Substitutions in an antibody Fv against a Legionellaceae acyl-CoA thioesterase

The starting design was an antibody Fv that sat across several strands of a Legionellaceae acyl-CoA thioesterase and the neighboring N-terminal segment. All structures and binding outcomes here were computed rather than measured.

Target: MLVNKFLATESAATFRVYVEDTDLMGIVYHSNYLYFFERARTEMFRNAGLSLTMMAKHGTHFAIHEVQLKYHAPARLDDLLTIKTSCENIRASTLVFNQFIHNESGNLLCEAIVRVVCVNNELKPKRLPKEFIGGN

Starting design: VH: QITLKESGPTLVKPTQTLTLTCTFSGFSLDTSSIRISWIRQPPGKALEWLALIRWEGQKFNNPSLKSRLTVTKDTSKNQVVLTMTNMDPVDTATYYCARLNFVTDEMYWGQGTLVTVSS VL: DIQMTQSPSSLSTSVGDRVTITCRASQGISILLAWYQQKPGKAPKLLIYEASNRESGVASRFSGSGSGTDFTFTISSLQPEDVATYFCQQRSQAPYTFGQGTKLEIK

In silico complex, binder last:
């Protein structure tokens, strides 16, 4: 199935921690991890040939339903973070992203489970479109 | 201590169905970072990835073997089972199960089991 | 499917020499590339993950580099115990394909 190609993709994206991401002590502020996770999901879509703007032009949007975070260790200024992302399809309109952030030493810093719902322009749930799975 | 062990028949006749069981200990297949894979290696040849199953039950099969492969899990028994239909002598290989932690990249292999397909 | 082209297919060199093995992916795989060592009759052993990170307990003479499509594995000073076949594997998209392997021998 073409849906299986996107779901079979595992993604890695890297981002440097800058001053703007941190508090005075040079540690990433707890809510700013959500930005790193979001960028990583966006890059996963992009690598599958899907951009958020292209999907929006075709009436497809994703609304966050739930985010669960676990903090294991701090990310620090100048760290190069690797965000690893995989995705599963639970229901016809629902995706769950499993995401993990580690530093250059391989230490797990933060992890997230992000539940999203595919919605139309009226923010009502809709089935995942066939083109979401990407073409051949 | 993490261990994996492949079990099943070592000799199969052409056209028969192969069923291999991976029994593991020292971890549970209930953590979202864990994958169990099946990989084979014909004697003297390259490794070939066959299939994978995740903790939530999501599965991916090598499309070159797509209709021949079935992977299932039984988390209460700490087992993952590979079924491969219509065996042929070219399927003679050592079959491995392996555990990958997607987050830490730690990887553990079973010892492998040689499966010979001949009449 | 992502094809992994590994070279050379075999290599014979001397103890102490620098060994270089390359792996090319047919499409971008970011850093999702692993290197394995396999000795006869044994299961493969993971040496390098995410293109450049050494697995725990792996000697410092082993290293990896690259991203995207072109990857390099290096043994800085070959030791007798390094005689083995070496494989790359992409972990970006199922099927998670392996390179054809490089058989390393000491002359």

Binder residues carry H: or L: for the heavy or light chain, target residues have no prefix, and numbering is sequential along each chain. H:Arg35 and H:Arg54 formed salt bridges with Glu10, as H:Asp105 and L:Glu50 did with Lys84. H:Phe102 lay against both target residues, while CDR-L3 hydrogen-bonded to the backbone of Ala8 and Glu10.

1. L:A94L replaced an alanine whose backbone hydrogen-bonded to that of Ala8. It was predicted to weaken binding and was dropped. Leucine kept the bond and added contact with Ala8, so the contacts do not explain the loss.

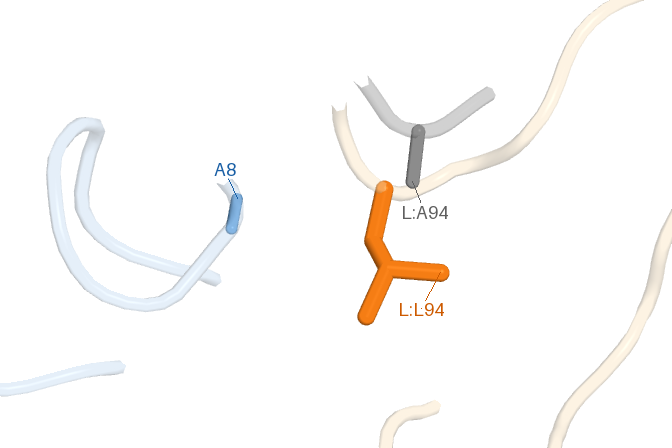
L:A94L beside Ala8, with the old side chain gray, the new one orange and the target blue. Throughout, dashed lines are the polar contacts of just the one model drawn; only those that persist from model to model count as bonds in the text.

2. H:R54K, H:F102E and H:V103L altered an arginine paired with Glu10, the central phenylalanine and a valine touching Phe100. The variant was far less likely to bind, by the model, and was discarded. It could not be placed reliably. Putting a carboxylate near Glu10 in place of a ring is one plausible cause.

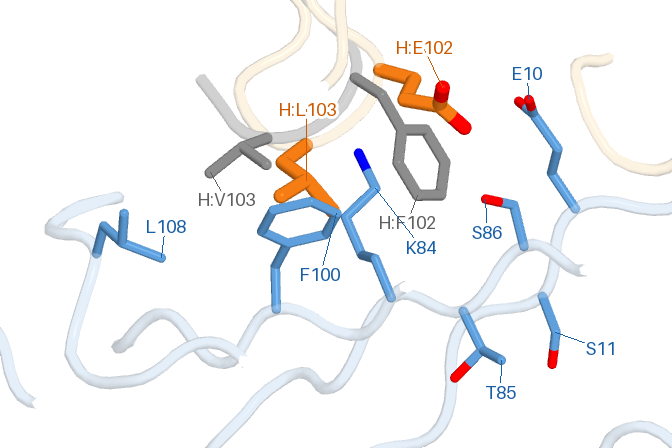
H:F102E and H:V103L laid onto the earlier pose, near Glu10, Lys84 and Phe100.

3. L:E50Q and L:Q93N changed a glutamate bonded to Lys84 and His102 and a glutamine grazing Lys5, Ala8 and Thr9. Predicted binding was essentially unchanged, so the starting design stayed. L:Gln50 lost both bonds, while L:Asn93 hydrogen-bonded to Asn47 and L:Asn53 to the Glu104 backbone, perhaps in compensation.

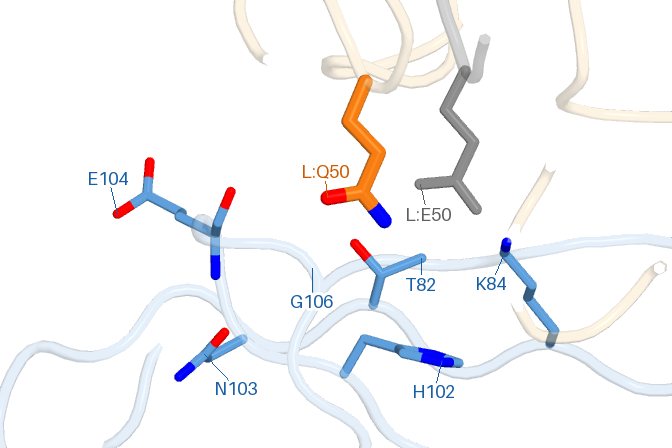
L:E50Q with Lys84, His102 and Glu104.

4. H:V103E replaced the valine against Phe100, and H:E106K a residue with no steady target contact. The pair was computed to be favorable and became the best design so far. H:Glu103 hydrogen-bonded to His102 and lay against Phe100 and Leu108, while H:Lys106 found no partner. The contacts point to H:Glu103, though the substitutions were not separated.

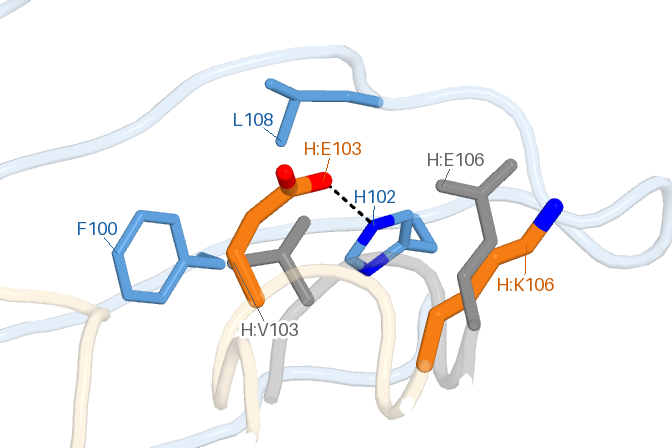
H:V103E and H:E106K with Phe100, His102 and Leu108.

5. H:R35N and H:F60V changed an arginine bonded to Glu10 and Ser86 and a ring resting on Leu7 and Ala8. They were predicted to weaken binding greatly and were not kept. No dependable pose emerged, but asparagine cannot form the salt bridge, and valine would probably cover less of the helix.

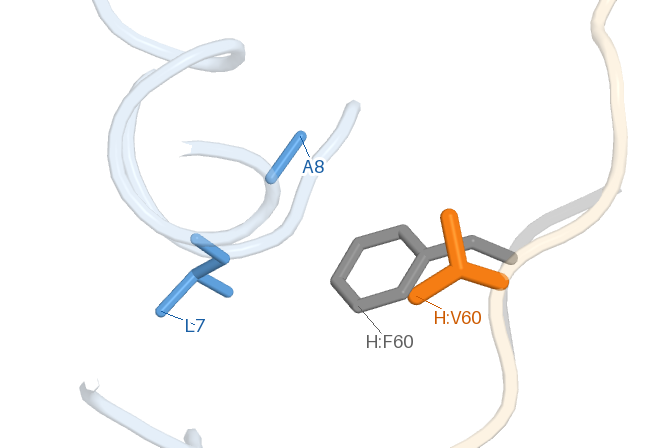
H:F60V laid onto the earlier pose, beside Leu7 and Ala8.

6. H:D105S replaced one of the two acids paired with Lys84. This variant was more likely to bind, by the model, and was carried forward. Serine held Lys84 by a hydrogen bond, and the H:Glu103 backbone gained one to the same residue. With L:Glu50 already there, a second charge may not have repaid the cost of shedding its water.

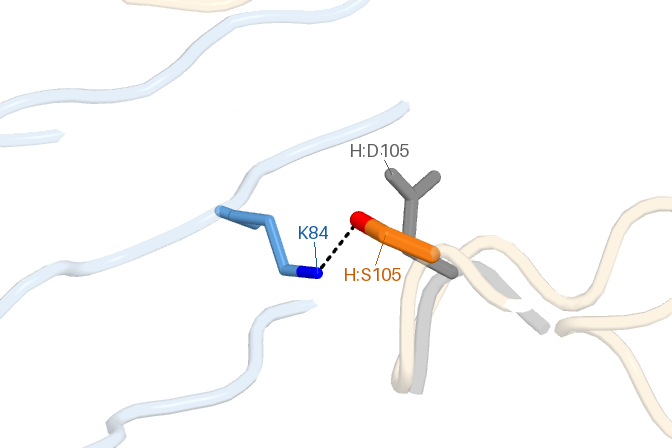
H:D105S next to Lys84.

7. H:E56S, L:L32F and L:A94V changed an acid close to Glu88, a leucine against Ser11 and Ala12, and the alanine bonded to Ala8. Together they were predicted to strengthen binding, giving a new best design so far. H:Ser56 hydrogen-bonded to Glu88, L:Phe32 additionally reached Glu10 and Lys84, and L:Val94 kept the backbone bond. Relief of charge repulsion and broader packing could both have helped.

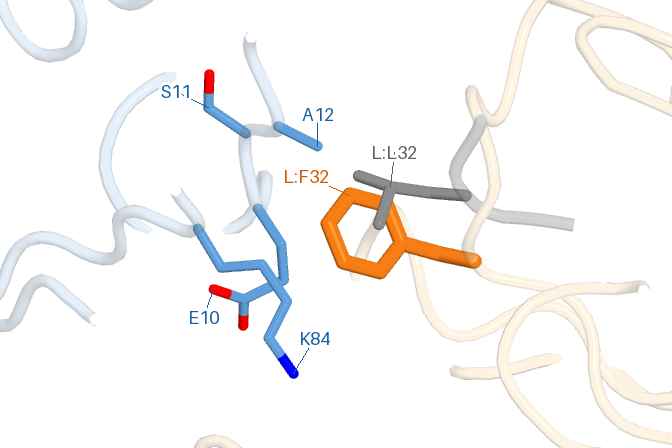
L:L32F among Glu10, Ser11, Ala12 and Lys84.

8. L:F32S exchanged the ring spanning Glu10, Ser11, Ala12 and Lys84 for a small polar group. It was computed to be unfavorable, so phenylalanine stayed. Serine only brushed Glu10 and Ala12, and H:Phe102 lost its backbone bond to Lys84. This lone substitution suggests that filling the space matters.

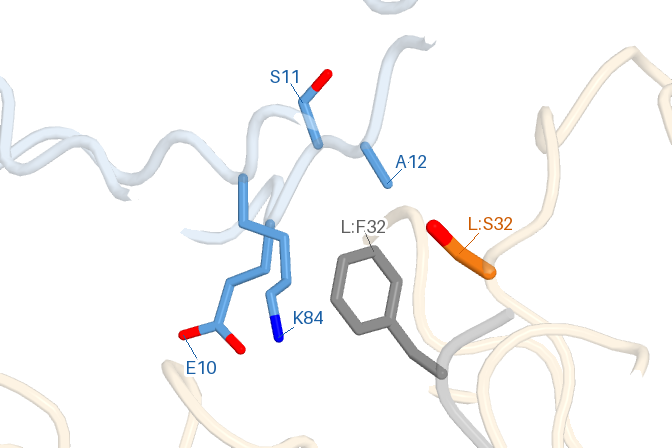
L:F32S with Glu10, Ser11, Ala12 and Lys84.

9. H:S33R, H:R54Y and H:F60L replaced a serine against Phe100, an arginine bonded to Glu10 and the Leu7 and Cys87 backbones, and a ring covering Val3, Leu7 and Ala8. By the model, the variant was less likely to bind, and it was set aside. H:Arg33 gained a salt bridge to Glu111, but H:Tyr54 touched only Glu88 and H:Leu60 only Ala8. The losses apparently outweighed the gain.

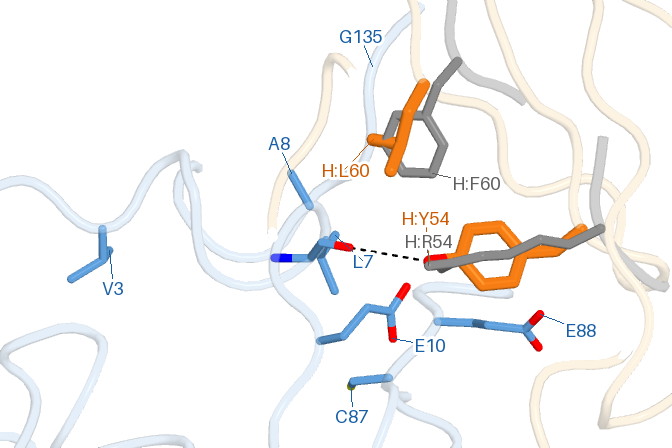
H:R54Y and H:F60L near Leu7, Ala8, Glu10 and Glu88.

10. H:F102L and H:E103D changed the ring lying across Glu10, Lys84 to Ser86 and Phe100, and the glutamate bonded to His102. The pair was computed to be strongly unfavorable and was dropped. Their backbone bonds survived, but the leucine side chain met only Glu10. Aspartate lost Leu108 and the side-chain bond to His102, and sat near the like-charged Glu111. Either change could account for the decline.

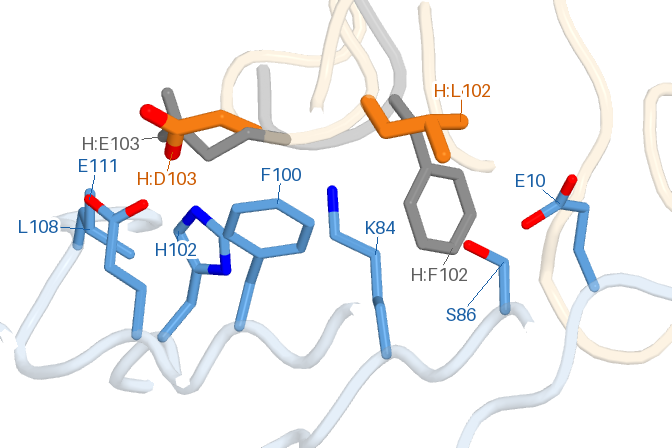
H:F102L and H:E103D with Glu10, Phe100, His102 and Glu111.

11. H:R54L and L:V94W replaced the arginine linking Leu7, Glu10 and Cys87 and the valine bonded to Ala8. They were predicted to weaken binding sharply, and neither was kept. Leucine retained only the Glu88 contact, and tryptophan lost the backbone bond, perhaps because its bulk displaced the loop.

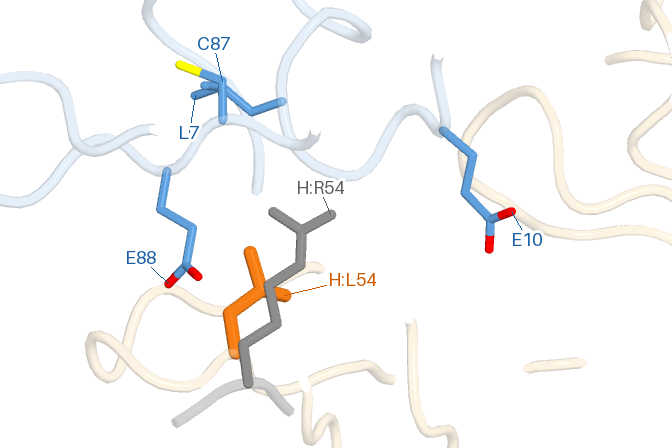
H:R54L among Leu7, Glu10, Cys87 and Glu88.

12. H:S32V, H:W55G and H:E103P altered residues hydrogen-bonded to Asn98, Glu88 and His102, respectively. The combination was computed to be unfavorable and was left behind. Valine still touched Asn98, glycine made no steady contact, and proline kept the backbone bonds and Phe100. Losing the side-chain hydrogen bonds probably contributed.

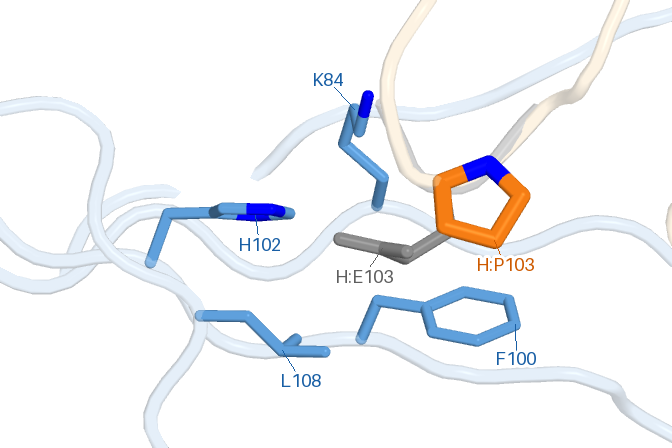
H:E103P with Lys84, Phe100, His102 and Leu108.

13. H:R35F, L:F32L and L:Q93V changed the arginine bonded to Glu10 and Ser86, the light-chain ring reaching Lys84, and a glutamine now bonded to Thr9. The model made this variant less likely to bind, and it went no further. H:Phe35 touched Glu10 without balancing its charge, L:Leu32 fell short of Lys84, and L:Val93 merely skimmed Ala8 and Thr9. Any of these could have mattered.

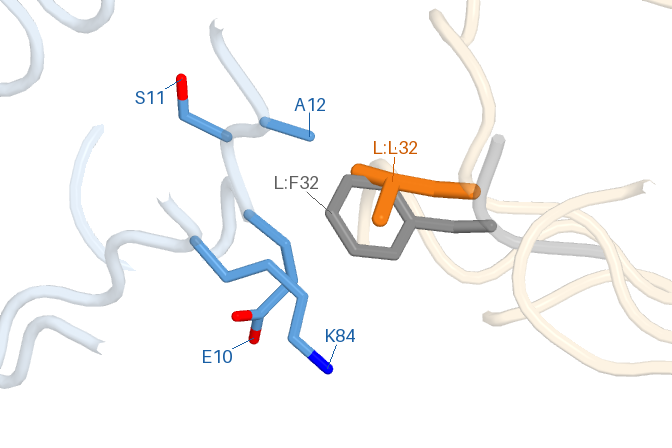
L:F32L beside Glu10, Ser11, Ala12 and Lys84.

14. H:K59R, H:E103T and L:F32L replaced a lysine grazing Gly135, the glutamate bonded to His102 and, again, the ring reaching Lys84. They were predicted to weaken binding greatly and were discarded. H:Arg59 met Asn136, but threonine lacked the side-chain bond to His102, and leucine lost Glu10 and Lys84. Those losses may have compounded each other.

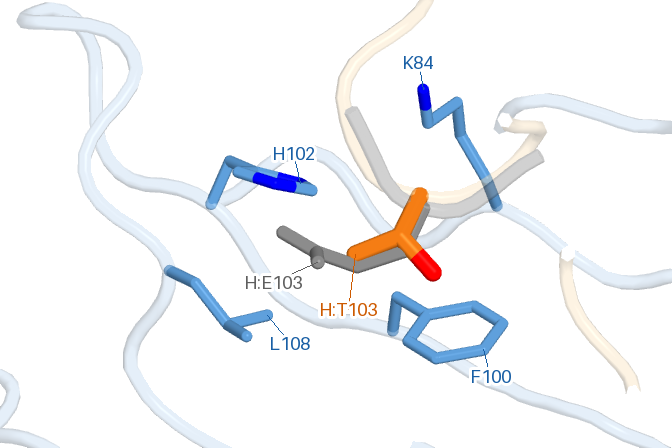
H:E103T near Lys84, Phe100, His102 and Leu108.

15. L:I29V and L:N53K changed residues without steady target contacts, and L:S92L a serine whose backbone bonded to that of Glu10. The set was computed to be favorable and was kept. L:Leu92 preserved the bond and settled against Thr9 and Glu10, while L:Lys53 grazed Gly106 and L:Val29 stayed clear. The leucine's added packing is the likeliest explanation, though it was not tested alone.

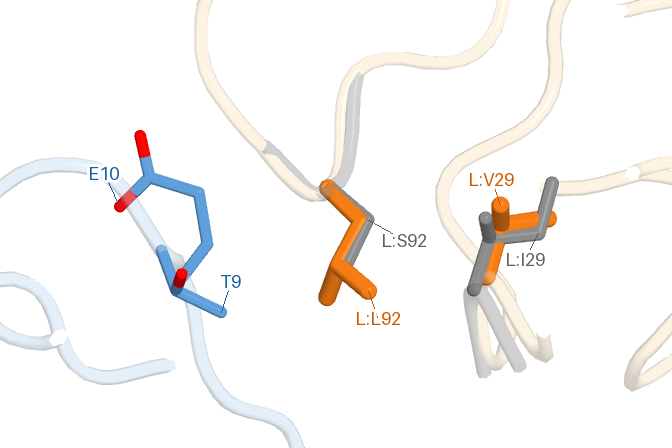
L:S92L and L:I29V with Thr9 and Glu10.

Variant 15 was the best overall, with a confidently predicted interface, and by the model it was far more likely to bind than the start. It carried H:E56S, H:V103E, H:D105S, H:E106K, L:I29V, L:L32F, L:N53K, L:S92L and L:A94V.

Final design: VH: QITLKESGPTLVKPTQTLTLTCTFSGFSLDTSSIRISWIRQPPGKALEWLALIRWSGQKFNNPSLKSRLTVTKDTSKNQVVLTMTNMDPVDTATYYCARLNFETSKMYWGQGTLVTVSS VL: DIQMTQSPSSLSTSVGDRVTITCRASQGVSIFLAWYQQKPGKAPKLLIYEASKRESGVASRFSGSGSGTDFTFTISSLQPEDVATYFCQQRLQVPYTFGQGTKLEIK

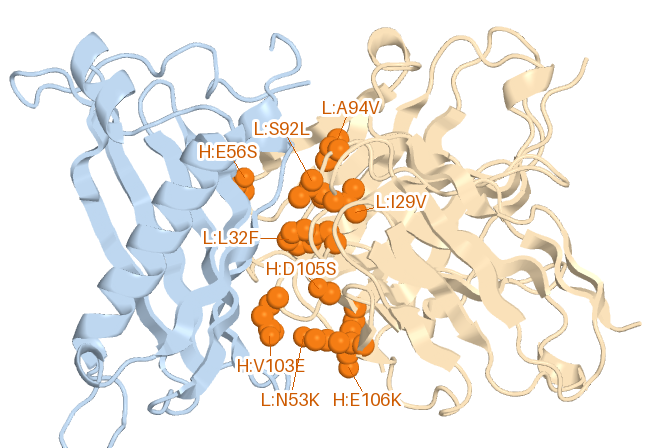
The final complex, with the target pale blue, the binder pale orange and side chains that differ from the start as orange spheres.

The predictions favor a binder that holds Glu10 with H:Arg35 and H:Arg54, covers the surface between Glu10 and Lys84 with H:Phe102 and L:Phe32, and rests H:Phe60 on Leu7 and Ala8. Around that core they favor a glutamate at H:103 long enough to bond His102, small neutral hydrogen-bonding side chains at H:56 and H:105, and probably leucine at L:92, with the CDR-L3 backbone bonds intact. They disfavor replacing those arginines, shrinking the rings, placing an acid beside Glu88, or putting leucine or tryptophan at L:94. Only the preferences at H:105, L:32 and L:94 have support from single substitutions; the rest are inferred from combined changes.